Reading a Minibinder Interface Through Its Side Chains

The target is a protein from Eubacteriales annotated as dihydroorotate dehydrogenase (quinone), possibly a single domain of it. Its site combines helices, loops and strand residues, mixing charged and aromatic side chains.

Target sequence: MEHINKKYYDGFEGEPEIQIIYRKGDDSQILVMWEGYFDQIMRLINPDESGWTGLSYYYNMYLGWYEESPWKIEDLQMALKQFESINSQKLCSEAKEILVSICDMINEAISNNYELFIARE

Starting binder, 91 residues: MSLEERIQEFFDEVLENFDEIDIEDVVEESVEKFFEMDFEPTEETLRVLVKVAKALDKNSDLSPEERFKLLLVLQEVGFELKQRIYKQRRQ

Predicted complex (target, then binder):
């Protein structure tokens, strides 16, 4: 059974989309968004002297979404810290809501020991 | 000159300017320079941009400060390039 939230993709037909996929046993919860919103969020995660790590590295350096999708978010604690570091006042209202939803999904995945994936279509 | 060679030229110019400029100025000037070079806002351009930056990151004699500046330039140029790709598609 899938629960799919497409609120943040409405009006962007034909544009690239990003999916955050929370798999919990036989069920899944999928957050779908216009790629432009995700870009606004990800640009606010700065590299350090060692570069990007985890999800941020995947997004910026190797593939973004061009060669390997869906991708399992391998270090959920790191991803959560990266998203929580963002000053949400720099985001539009839709991107703020998306950021909250992503953090909630990551927290649930950690708490329940389930997996999160990210995909681009 | 190939797209890859043109993008390498861009990064070479960015690296030449690192020593005397604050990071915010380097990023702003680099974004302006990139788009003054008339690259087409396409996914191919974005992919080649990332490919060249990745090669520099892997093969670098770059100091940590230089590497940090390079990655911030990549991040901001990549973001602006994507915005232009989106605008072109929405015409």
């Amino acid at each position: 059974m899938e629960h799919i939230n497409k609120k943040y993709y409405d009006g962007f037909e034909g544009e690239p989309e990003i999916q955050i996929i929370y798999r919990k046993g036989d069920d899944s919860q999928i957050l779908v968004m216009w790629e432009g919103y995700f870009d606004q969020i990800m640009r606010l995660i700065n590299p350090d002297e060692s570069g990007w790590t985890g999800l941020s590295y995947y997004y910026n350096m190797y593939l973004g979404w061009y060669e390997e999708s869906p991708w399992k978010i391998e270090d959920l604690q790191m991803a959560l810290k990266q998203f929580e570091s963002i000053n949400s006042q720099k985001l539009c209202s839709e991107a703020k809501e998306i950021l909250v939803s992503i953090c909630d999904m990551i927290n649930e995945a950690i708490s329940n020991n389930y997996e999160l994936f990210i995909a681009r279509e | 000159m190939s797209l890859e060679e043109r993008i390498q030229e861009f990064f070479d110019e960015v690296l030449e300017n690192f020593d005397e400029i604050d990071i915010e100025d380097v990023v702003e000037e680099s974004v302006e320079k990139f788009f003054e070079m008339d690259f087409e806002p396409t996914e191919e351009t974005l992919r080649v941009l990332v490919k060249v930056a990745k090669a520099l990151d892997k093969n670098s004699d770059l100091s940590p400060e230089e590497r940090f500046k390079l990655l911030l330039v990549l991040q901001e140029v990549g973001f602006e390039l994507k915005q232009r790709i989106y605008k072109q598609r929405r015409q």

The binder faces the site with its third and fourth helices. All complexes here are models, and every binding outcome is a prediction drawn from them rather than a measurement. Each step makes replacements in the binder and is compared with the incumbent, the best design so far.

1. Q: What follows from E20G, K54R and Y86R together? Loop residue E20 has no steady target contact, K54 in helix 3 rests on target M61, and Y86 in helix 4 lies against target W34, E35 and G36, hydrogen-bonding to E35 and D39. A: Computed binding goes up, and all three are kept. G20 stays uninvolved, R54 adds target L63, and R86 keeps W34 while forming salt bridges with E35 and D39. Binder R89 also pairs with target E15. Charge matching plausibly helps, though this step cannot apportion credit.

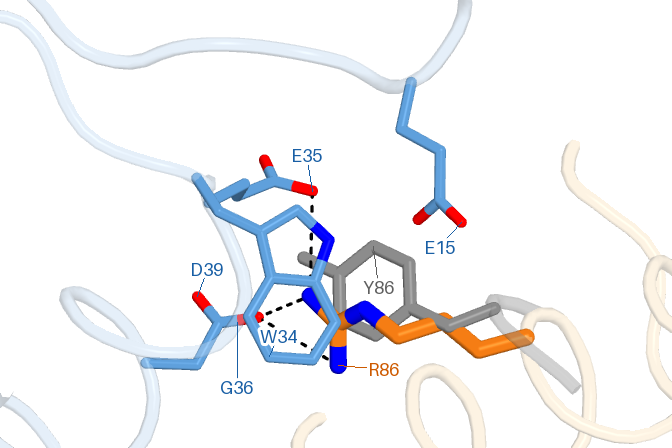
Y86R near target E15, W34, E35 and D39, with the old side chain gray, the new one orange and target residues blue. Dashes in these pictures mark polar contacts in a single prediction; only those that persist from model to model count as bonds in the text.

2. Q: In helix 4, F79 lies against target D39 and R43; how does F79V fare? A: It scores below the incumbent. Valine reaches only R43, and binder Q75 stops packing on that residue. The shorter side chain probably covers too little of the target helix.

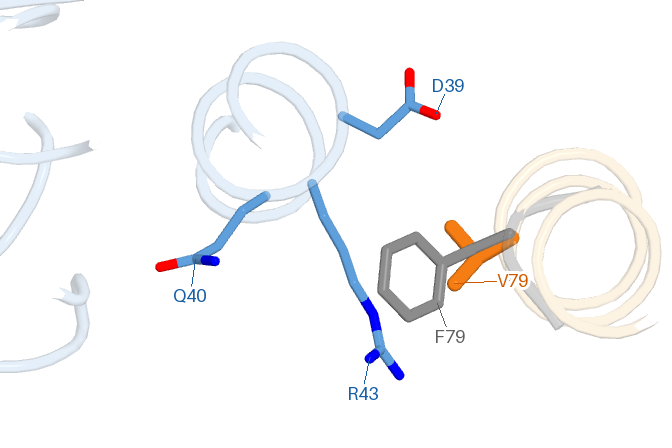
F79V beside target D39, Q40 and R43.

3. Q: What does L72A do, where the leucine rests on target loop residue P47? A: Predicted binding is essentially unchanged, and the incumbent stays. Alanine only grazes P47, and binder R89 loses its salt bridge to target E15. Neither contact seems to contribute much.

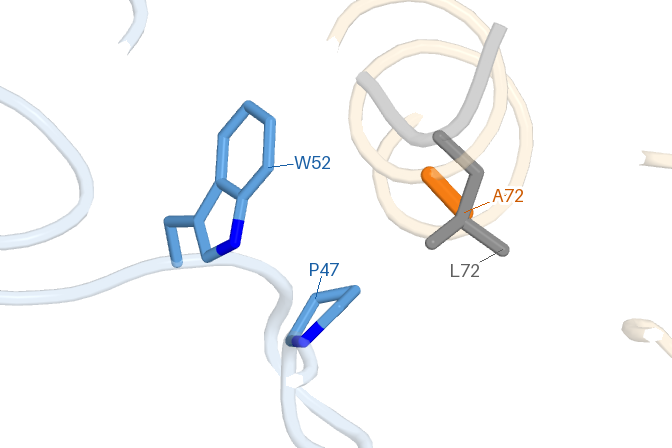
L72A beside target P47 and W52.

4. Q: What about F68Y, L71Y and F79Q together? F68 touches target P47, L71 meets G51, W52 and M61, and F79 covers D39 and R43. A: The variant scores level with the incumbent and is set aside. Y68 adds target D48 and E49, Y71 adds P47, and Q79 keeps its packing while hydrogen-bonding to Y59 and the D39 backbone. Gains and losses may be cancelling.

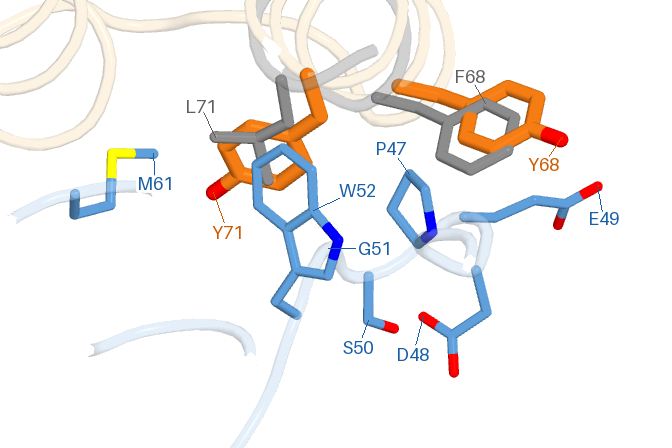
L71Y and F68Y along target P47 to W52, with M61.

5. Q: How do L72E, R86I and R90A perform? L72 touches target P47, R86 contacts W34 and pairs with E35 and D39, and R90 pairs with E15. A: Computed binding goes down sharply. E72 meets target N46 and P47, I86 retains only W34, and A90 has no lasting contact. Lost salt bridges are the likely cause, although the added negative charge could share the blame.

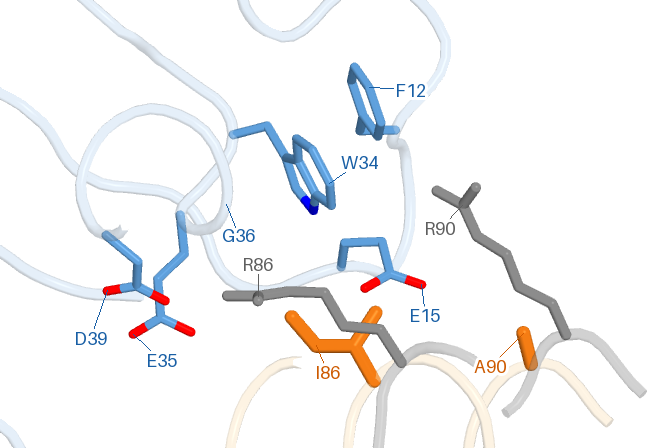
R86I and R90A near target E15, W34, E35 and D39.

6. Q: Q75 nestles against target R43 and W52; what comes of Q75E? A: Predicted binding is about the same, so glutamine stays. The similarly shaped glutamate touches the same residues without forming a salt bridge to R43, which may explain why its charge adds nothing.

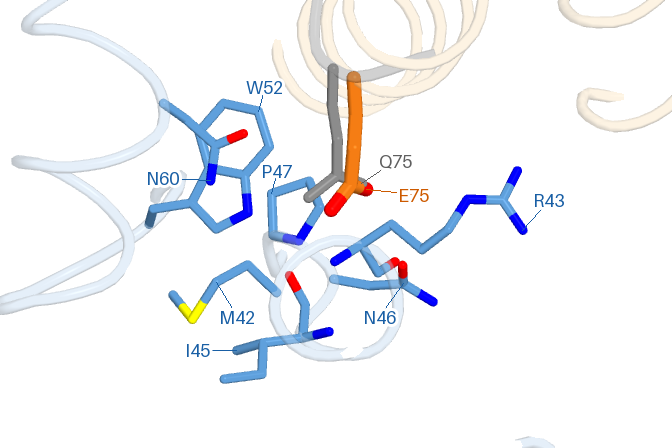
Q75E among target R43, I45, W52 and N60.

7. Q: What happens with F79P, at the ring covering target D39 and R43? A: It underperforms in silico. Proline, like valine, touches only R43, and binder Q75 again loses its packing there. Short reach probably matters, and proline may also strain the helix because it lacks a backbone NH.

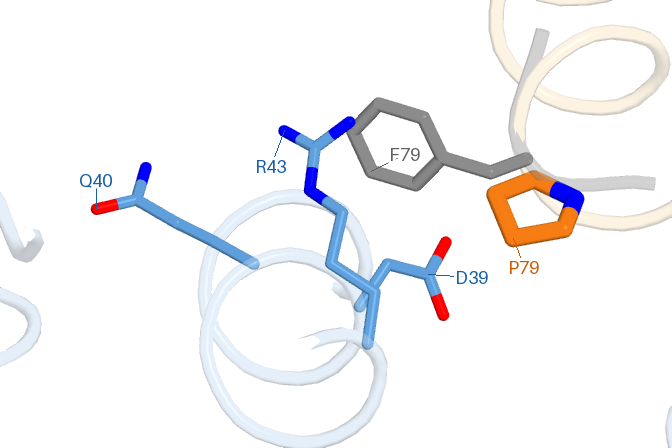
F79P beside target D39, Q40 and R43.

8. Q: K82 forms a salt bridge with target D39 and a hydrogen bond with Y62, packing on both; where does K82F lead? A: It scores far below the incumbent. The model settles on no reliable pose, so new contacts cannot be described. Presumably a bulky, uncharged ring cannot stand in for lysine beside an acid.

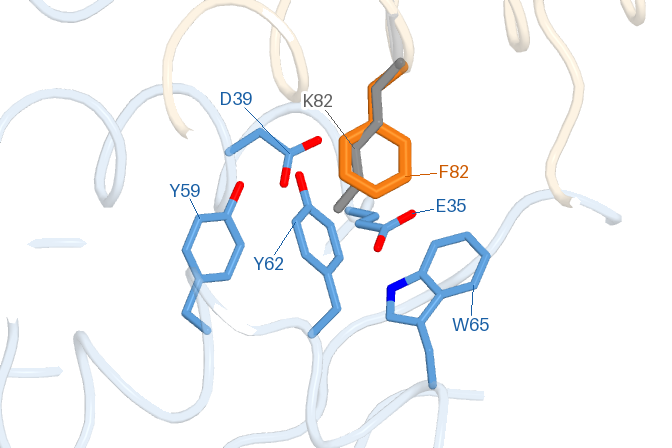
K82F near target E35, D39, Y59 and Y62.

9. Q: What does F68Y do alone, where phenylalanine touches target P47? A: Predicted binding is improved, and Y68 joins the incumbent. It keeps P47 and adds D48, while binder R54 and Q75 gain hydrogen bonds to the target backbone at M61 and R43, respectively. A ring with a polar tip seems to suit this acidic loop. The other replacements in step 4 may have masked the benefit.

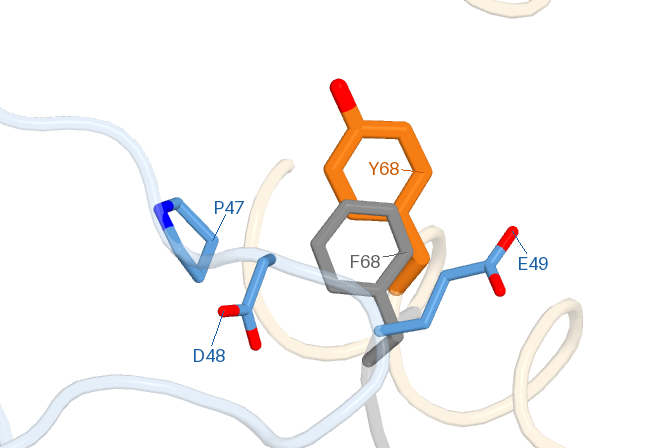
F68Y beside target P47, D48 and E49.

10. Q: R86 rests on target W34 and pairs with E35 and D39; what is the effect of the reversal R86Y? A: Computed binding goes down. Tyrosine packs on W34, G36 and D39 but offers the acids hydrogen bonds in place of salt bridges. This isolates position 86 and suggests that arginine contributed in step 1.

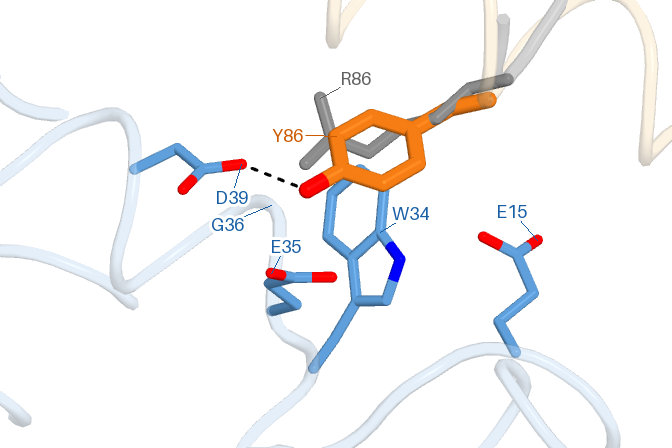
R86Y near target W34, E35, G36 and D39.

11. Q: How does L71W fare, given that L71 sits against target P47, G51 and W52? A: Predicted binding is reduced. Tryptophan keeps those neighbors and adds E49 and S50, so lost contact is no explanation. Its large ring may fit the loop awkwardly.

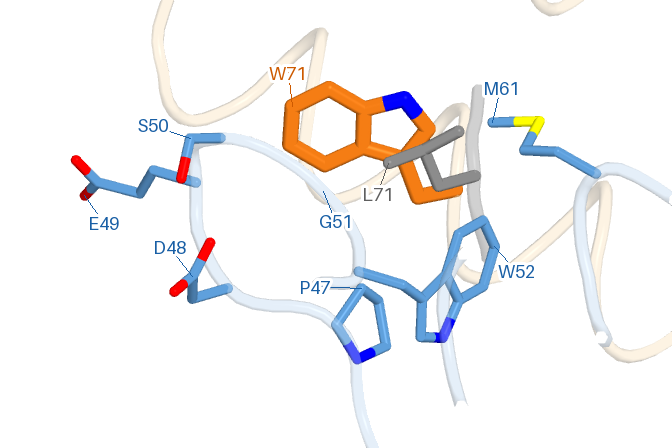
L71W along target P47 to W52.

12. Q: What results from V50I, F79E and R86Y? V50 in helix 3 touches target M61 and L63, F79 covers D39, Q40 and R43, and R86 contacts W34, E35 and D39. A: The variant underperforms badly in silico, and its pose is too uncertain to read. R86Y is already unfavorable alone, and glutamate near target D39 may add repulsion. The part played by V50I is unknown.

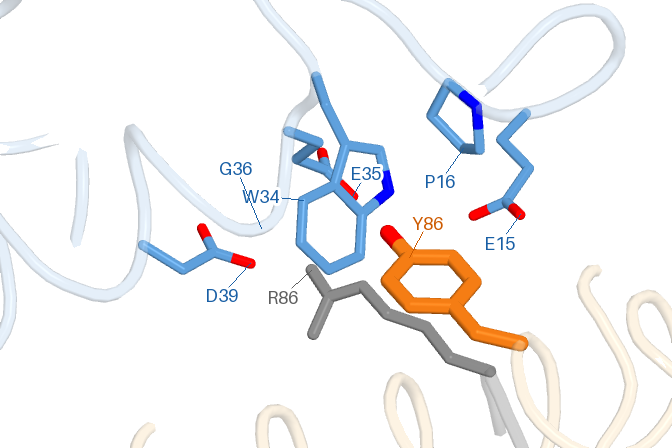
R86Y near target E15, W34, E35 and D39.

13. Q: Early in helix 4, R67 leans on target S50; what does R67K do? A: It scores below the incumbent. Lysine keeps the charge but hardly reaches S50, suggesting that arginine's length and flat tip matter here.

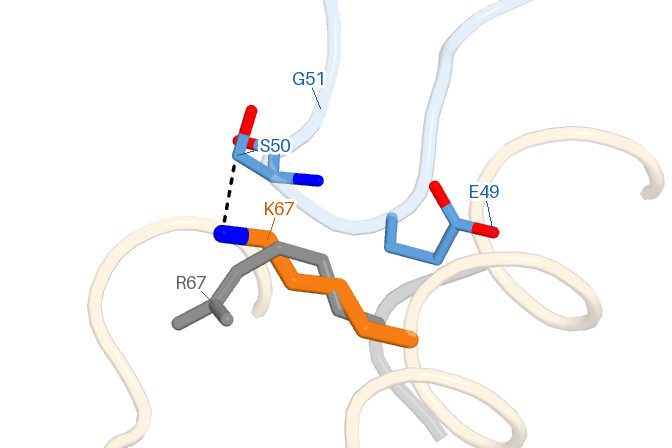
R67K beside target E49, S50 and G51.

14. Q: G78 in helix 4 has no lasting target contact; what follows from G78K? A: Computed binding goes up, and K78 is carried forward. Lysine hydrogen-bonds to target N60. That reach may help, as may removing a flexible glycine from a helix.

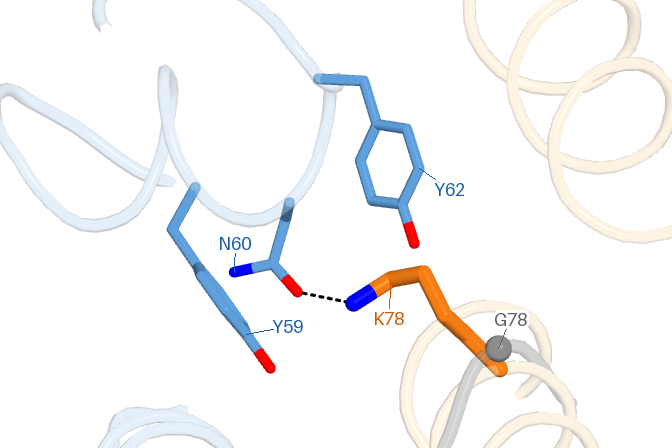
G78K near target Y59, N60 and Y62.

15. Q: What comes of R86K, where arginine packs on target W34 and bridges to E35 and D39? A: Predicted binding is greatly reduced. Lysine keeps W34 but neither salt bridge. Positive charge alone appears insufficient: arginine's broad guanidinium group can span both acids, and even tyrosine hydrogen-bonds to them.

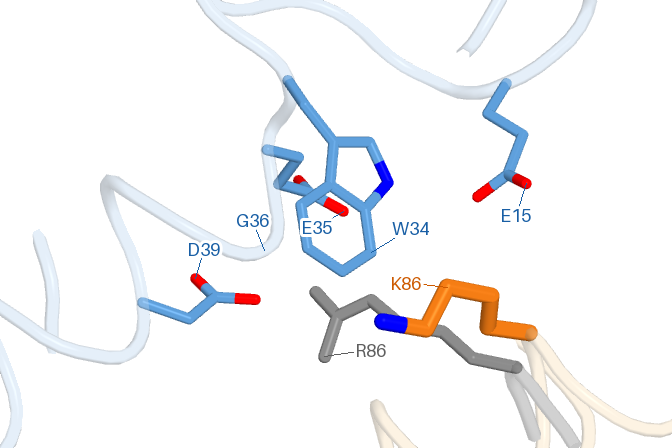
R86K near target W34, E35 and D39.

16. Q: How does L71I compare, at the leucine touching target P47, G51 and W52? A: It underperforms in silico. Isoleucine has the same neighbors, and binder R47 gains contact with target Y66, but binder Q75 loses hydrogen bonds to the backbone of target R43 and I45. Branching close to the main chain may shift how the helix sits.

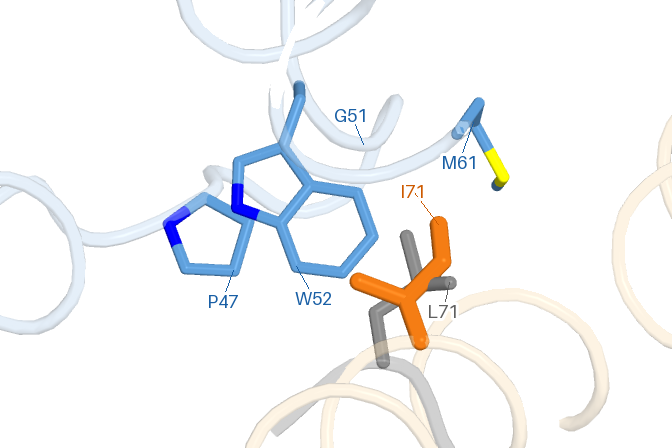
L71I beside target P47, G51, W52 and M61.

17. Q: L74 in helix 4 rests on target M61; what is the effect of L74Y? A: It outperforms the incumbent in silico and is kept. Tyrosine packs on target W52 and N60 and hydrogen-bonds to the N60 backbone. Ring packing with a polar anchor probably outweighs the loosening of binder L71 from target G51 and binder R89 from target E15.

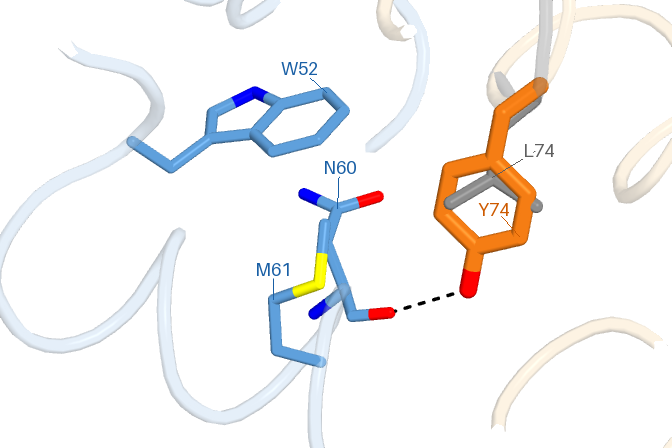
L74Y among target W52, N60 and M61.

The best design overall comes from step 17 and carries E20G, K54R, F68Y, L74Y, G78K and Y86R. It scores far above the start in predicted binding, with a confidently modeled interface.

Final binder: MSLEERIQEFFDEVLENFDGIDIEDVVEESVEKFFEMDFEPTEETLRVLVKVARALDKNSDLSPEERYKLLLVYQEVKFELKQRIRKQRRQ

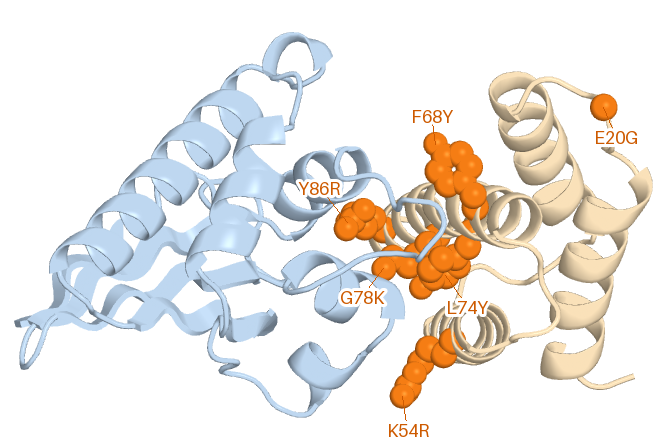
The final complex, with the target pale blue, the binder pale orange and the changed side chains as orange spheres.

What does this target want? At target E35 and D39, the predictions favor lysine at binder position 82 and specifically arginine at 86. Binder R90 pairs with target E15, and binder E76 with target R43, though neither is tested alone. Position 79 appears to need enough length to cover target D39 and R43, which phenylalanine supplies.

Along the target loop from P47 to W52, the predictions favor arginine at binder 67, tyrosine at 68 and leucine at 71, while 72 tolerates alanine and 75 glutamate. Near target N60, they favor tyrosine at 74 and lysine at 78, although the lysine's hydrogen bond does not persist in the final model. Binder V50, R54 and D57 cover target M61.

The predictions argue against valine or proline at binder 79, phenylalanine at 82, and tryptophan at 71. They also warn against assuming that similar residues are interchangeable: R67K, L71I and R86K all lower computed binding.